The starting design is a 65-residue minibinder with two helices, modelled against an effector-binding domain-containing protein from Georgenia.

Target: MNDISLIDVEERPTVGIRRRVPVAELPAFLEEAFDTVAAQVEGAGAHIAGAPFARYRGAPSDVIDVEAGFPLTEPWSGGGDLVVGALPATRAVEATHRGSYTVLRETYEEIERWTGEHDVQVREESWELYEAGPSSDPDPGTWRTRIIWPVAAPEVDAG

Starting design: SKEELEELMEKIEKMIERLQEEFEEVMNDDDMDPEEKELELQIITAKIAALSGLKYIIKRLIRRQ

Helix 2 supplies most of the interface. Its Ala46 and Ala50 sit against target Phe34, while its Tyr56 reaches target Tyr108 and Trp149. Helix 1 adds contacts around target Pro27 and Glu31. All structures here, and all judgments of how a change affects binding, are computed rather than measured. Each step alters binder residues in the template, meaning the best design so far.

Step 1 combines Q42L and A50G on helix 2. Gln42 touches target Pro52 and hydrogen-bonds to the backbone of target Gly50, while Ala50 rests on target Leu30, Phe34 and Tyr130. The pair is predicted to be neutral, so the template stays. Leu42 trades the hydrogen bond for contact with target Phe70, and Gly50 only grazes the target. A gain may be offsetting a loss, or neither may matter much.

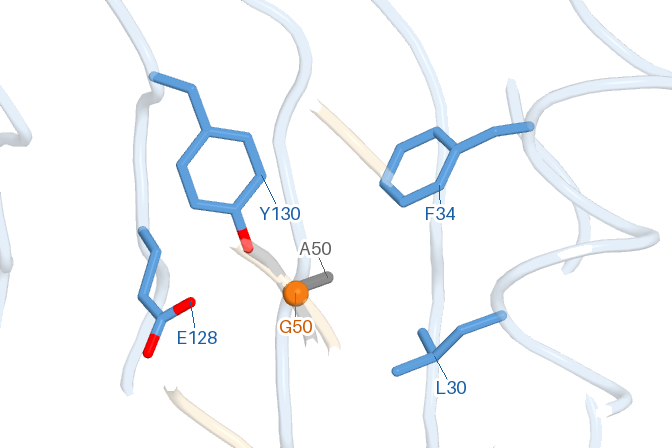
A50G, with the old side chain in gray, the new residue in orange and target Leu30, Phe34, Glu128 and Tyr130 in blue. In every panel, a dashed line is a polar contact in that particular model; only those that persist from model to model count as bonds in the text.

Step 2 makes L39N, A46Y and Y56F. Leu39 touches target Glu42, Ala46 meets target Phe34 and Pro52, and binder Tyr56 hydrogen-bonds to target Glu112. Predicted affinity is lower. Asn39 has no lasting contact, and Phe56 keeps the aromatic packing but lacks the hydroxyl for that bond. Tyr46 reaches target Phe70, but binder Leu41 and Gln42 lose packing, which suggests crowding. Any of the three could contribute.

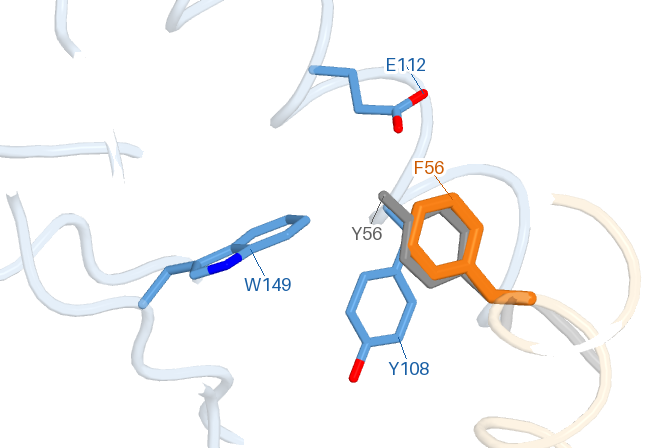
Y56F beside target Tyr108, Glu112 and Trp149.

Step 3 pairs F23A on helix 1 with L51I on helix 2. Phe23 lies against target Pro134 and Ser135, and Leu51 against target Pro27. Predicted affinity is essentially unchanged, and neither is kept. Ala23 loses touch with the target loop, while Ile51 adds target Leu30 and binder Met27 picks up target Pro138, possibly compensating.

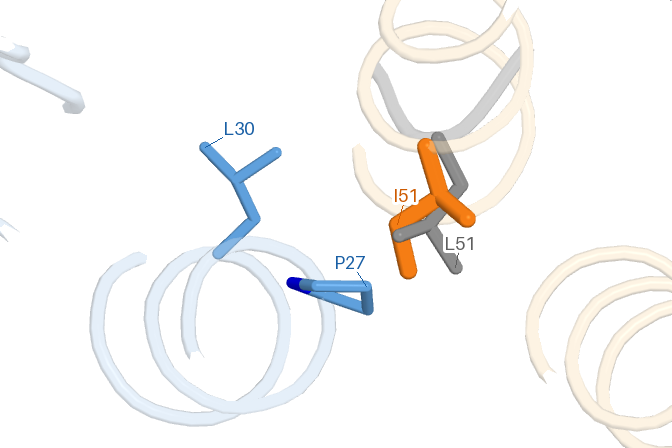
L51I next to target Pro27 and Leu30.

Step 4 tries S52I and K59Q. Ser52 touches target Tyr101, and Lys59 forms a salt bridge with target Glu109 while sitting near the like charge of target Arg105. By the model, this variant is less likely to bind. Ile52 adds target Leu104, and Gln59 rests against Arg105 with no salt bridge. Binder Ala50 also loses target Tyr130, so the bulkier isoleucine may shift the helix.

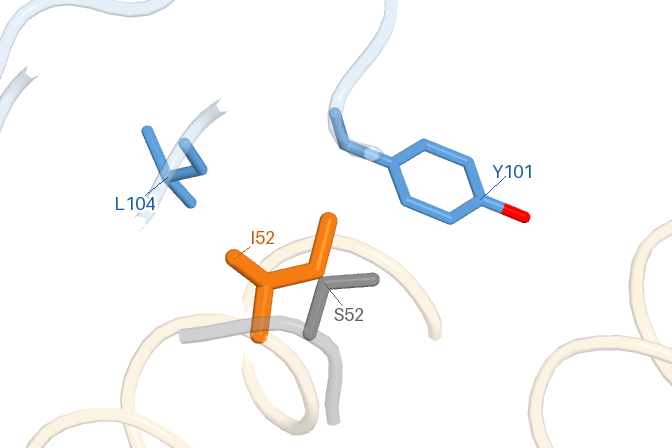
S52I with target Tyr101 and Leu104.

Step 5 brings F23Q, Y56L and R64Y. Phe23 contacts the target's Pro134 loop, binder Tyr56 engages target Tyr108, Trp149 and Glu112, and Arg64 just brushes target Ala59 and Pro60. The set is predicted to be deleterious. Gln23 keeps Pro134, Tyr64 finds no stable partner, and Leu56 only skims target Arg105. Losing both ring packing and a hydrogen bond at position 56 is a plausible cause.

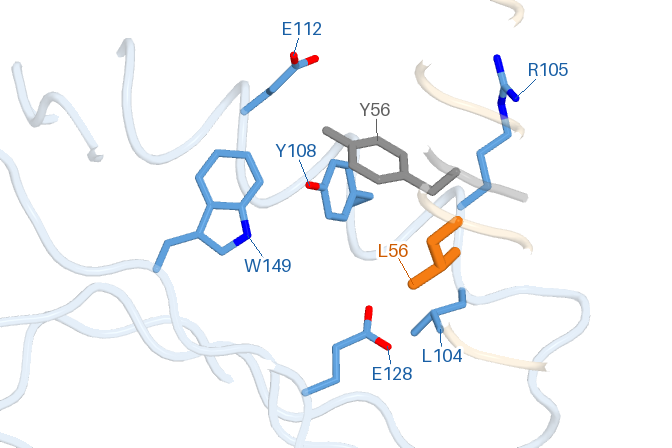
Y56L among target residues including Arg105, Tyr108, Glu112 and Trp149.

In step 6 the changes are T45L and Y56M. Thr45 sits on target Tyr101 and Pro134, and binder Tyr56 on target Tyr108 and Trp149. Predicted affinity is much lower. Leu45 exchanges Pro134 for target Tyr130, while Met56 keeps the tyrosine's neighbors without the hydrogen bond. A flexible chain may substitute poorly for a flat ring, though these contacts hardly explain so large a drop.

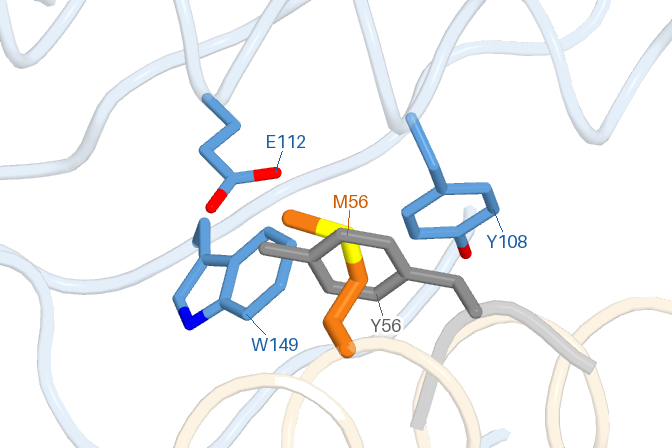
Y56M against target Tyr108, Glu112 and Trp149.

Step 7 changes adjacent residues, A46V and K47F. Ala46 faces target Phe34 and Pro52, and Lys47 lies along target Glu31 and forms a salt bridge with target Asp35. The model finds this variant far less likely to bind and cannot place it reliably, so there are no new contacts to read. Phenylalanine cannot pair with that acidic patch, and a branched valine may fit poorly where alanine sits.

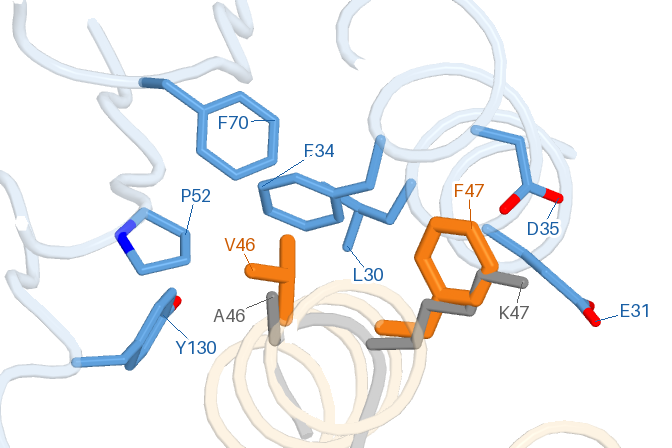
K47F and A46V laid onto the template's pose, near target Glu31, Phe34, Asp35 and Pro52.

Step 8 introduces L51Y and L61W. Leu51 touches target Pro27, and Leu61 touches target Pro60 and Ser61. Together they are predicted to be strongly deleterious. Yet Tyr51 hydrogen-bonds to the Pro27 backbone, and Trp61 reaches target Val23, Leu26 and Ile64. Further along, binder Gln42 and Ile43 lose target Pro52 and Phe34 respectively, so the large rings may gain local contacts at the expense of how the whole helix sits.

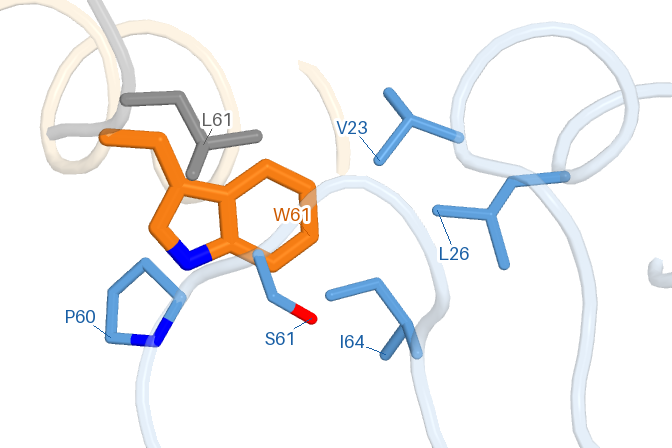
L61W with target Val23, Leu26, Pro60, Ser61 and Ile64.

Step 9 applies L41F, T45Y and R60V. Leu41 meets target Ser135, Thr45 meets target Tyr101 and Pro134, and Arg60 touches target Pro60 and pairs with target Glu124. The predicted effect is neutral, and the template is retained. Phe41 adds target Pro138. Tyr45 reaches target Tyr130 and Trp143 and hydrogen-bonds to the target's Thr145 and Arg144 backbone. Val60 loses the salt bridge, which may cancel those gains.

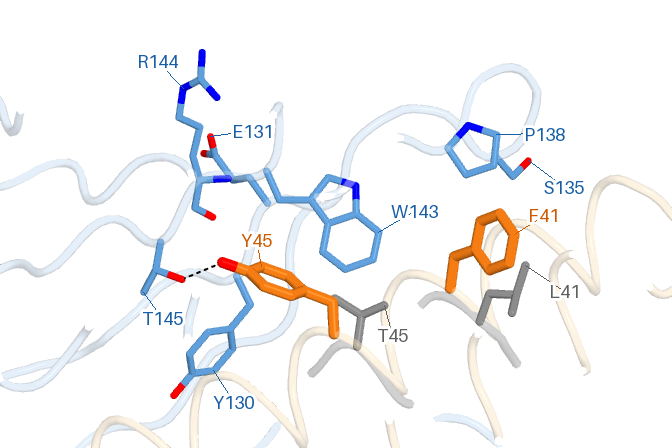
T45Y and L41F near target Tyr130, Pro138, Trp143, Arg144 and Thr145.

Step 10 consists of A46Y, A50W and R60I. Both alanines lie against target Phe34, and Arg60 pairs with target Glu124. Predicted affinity falls steeply, and no dependable binding arrangement emerges. The likely trouble is steric, since two large rings replace methyl groups where the helix runs close to the target.

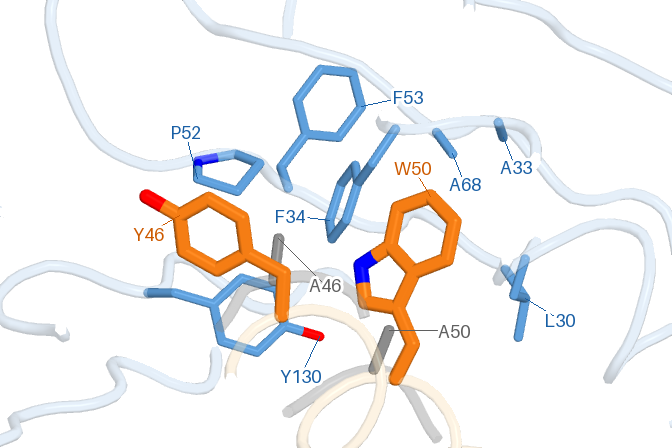
A50W and A46Y with target Leu30, Phe34, Pro52 and Tyr130.

Step 11 makes L51P, K59M and R64V. Leu51 contacts target Pro27, Lys59 pairs with target Glu109, and Arg64 is at the fringe by target Pro60. Binding is less likely, by the model. Pro51 touches target Leu30 instead, Met59 lies against target Arg105, and Val64 makes no lasting contact. Proline lacks the backbone NH that a helix uses for hydrogen bonding, making it a reasonable suspect, though it is not tested alone.

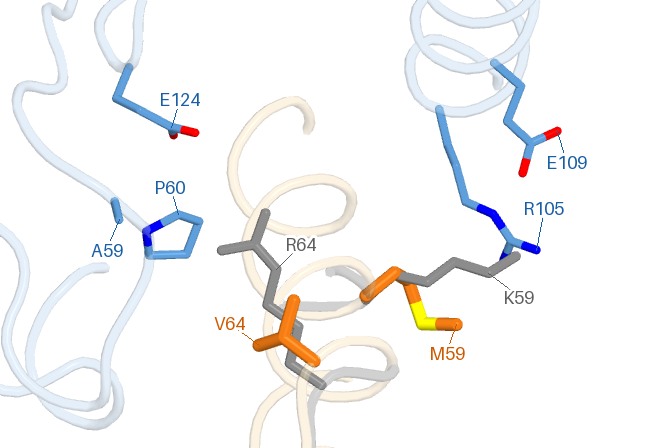
K59M and R64V with target Ala59, Pro60, Arg105 and Glu109.

Step 12 combines I43S, I48V and K59N. Ile43 covers target Phe34 and Ala38, binder Ile48 touches target Tyr101, and Lys59 bridges to target Glu109. Predicted affinity is lower. Ser43 hydrogen-bonds to target Asp35, Val48 keeps Tyr101, and Asn59 loses contact. The new hydrogen bond, competing with water, probably does not repay the lost hydrophobic packing.

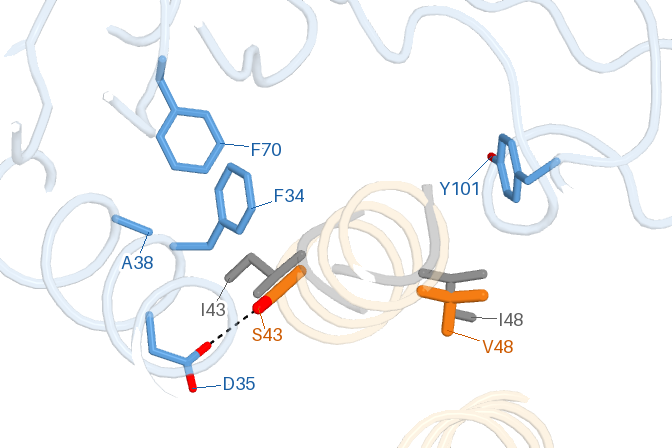
I43S and I48V beside target Phe34, Asp35, Ala38 and Tyr101.

Step 13 pairs L41N with A50F. Leu41 rests on target Ser135, and Ala50 on target Leu30, Phe34 and Tyr130. This is predicted to be highly deleterious. Asn41 scarcely reaches Ser135. Phe50 extends to the target's Ala54, Tyr56 and Val66, but the salt bridge from binder Arg18 to target Glu31 disappears. As in step 10, a ring at position 50 seems to prevent close seating.

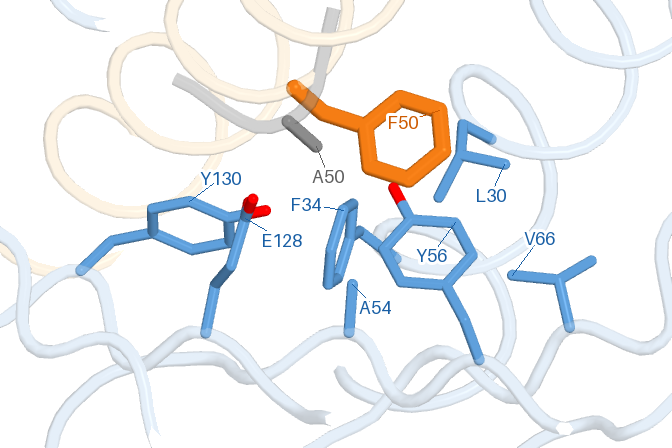
A50F among the target's Leu30, Phe34, Ala54, Tyr56, Val66 and Tyr130.

Step 14 tries L54M, Y56R and L61Y. Leu54 touches target Leu26, Pro27 and Leu30, binder Tyr56 engages target Tyr108, Glu112 and Trp149, and Leu61 meets target Pro60 and Ser61. Predicted affinity is far lower. Met54 keeps the same partners, but Arg56 retains only Tyr108 and Tyr61 only Ser61. Losing the tyrosine at 56 and adding bulk at 61 may both be costly.

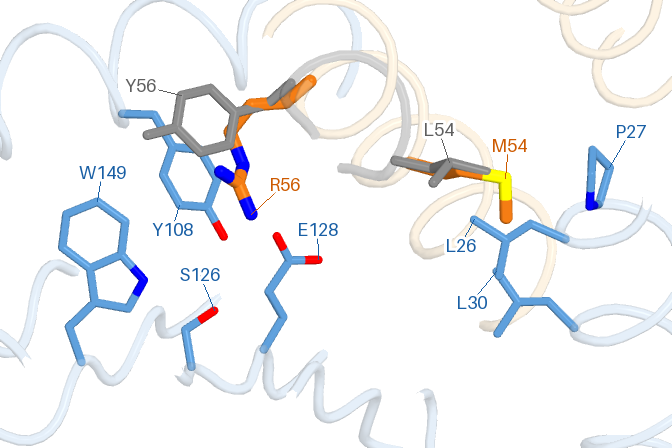
Y56R and L54M with target Leu26, Pro27, Leu30, Tyr108 and Trp149.

Step 15 makes M27Y on helix 1 and L54A on helix 2. Met27 grazes target Pro134, while Leu54 sits on target Leu26, Pro27 and Leu30. Predicted affinity is higher, and both changes enter the template. Tyr27 only brushes target Pro134 and Pro138, Ala54 keeps just Leu26, and binder Leu51 picks up Leu30. The contacts do not readily explain the gain, although a smaller residue at 54 might let the helix settle more comfortably.

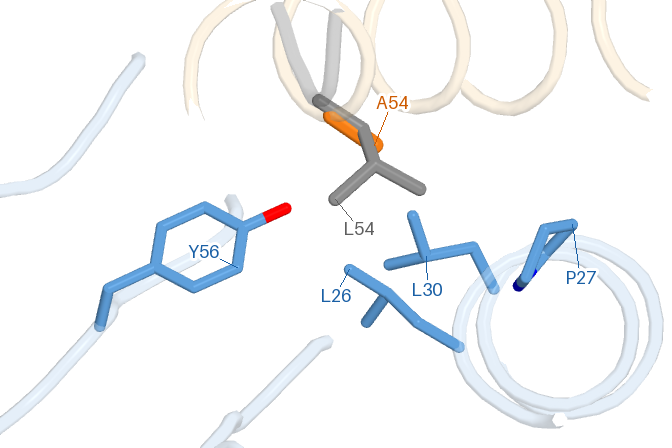
L54A facing the target's Leu26, Pro27, Leu30 and Tyr56.

Step 16 adds Q42L, A49Q and K59D to that template. Gln42 contacts target Gly50 and Pro52, Ala49 touches target Tyr101 and Tyr130, and Lys59 lies against the positive target Arg105. The trio is predicted to be beneficial and is kept. Leu42 stays on Pro52. Gln49 packs against target Tyr130 and Trp143 and hydrogen-bonds to the target's Thr145 and Arg144 backbone, while Asp59 forms a salt bridge with Arg105. The added hydrogen bonds and the switch from repulsion to attraction are both plausible contributors, but their effects are not separated.

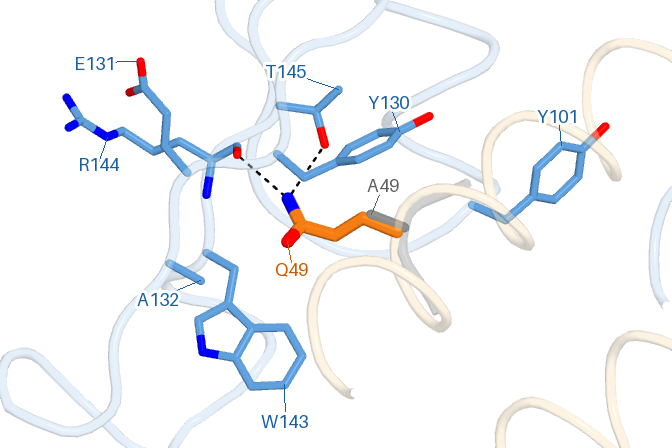
A49Q near target Tyr101, Tyr130, Trp143, Arg144 and Thr145.

The best design overall comes from step 16 and carries M27Y, Q42L, A49Q, L54A and K59D. Its predicted affinity is higher than the starting design's, and its interface is modelled with confidence.

Final design: SKEELEELMEKIEKMIERLQEEFEEVYNDDDMDPEEKELELLIITAKIQALSGAKYIIDRLIRRQ

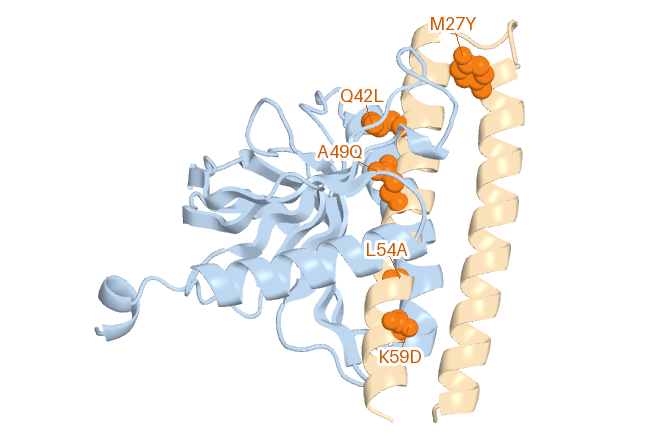
The final complex, with the target in pale blue, the binder in pale orange and side chains that differ from the start as orange spheres.

For this target, the predictions favor a closely seated helix with small residues at binder positions 46 and 50, facing target Phe34. Around them they favor aliphatic side chains at 43, 51 and 61, with Arg18 and Lys47 pairing with target Glu31 and Asp35. Tyrosine looks preferred at binder position 56, since every variant replacing it has lower predicted affinity, though always alongside other changes. Its ring on target Tyr108 may matter more than its bond to target Glu112, which the final model lacks.

The favored additions come as groups: a small residue at 54 with tyrosine at 27, then leucine at 42 with a glutamine at 49 reaching target Thr145 and an acid at 59 facing target Arg105. The predictions argue against large rings at binder positions 46, 50, 51 and 61, proline within helix 2, and swapping hydrophobic packing at 43 for a small polar residue. Extra local contacts appear to be a poor bargain when they disturb the fit of the rest of the helix.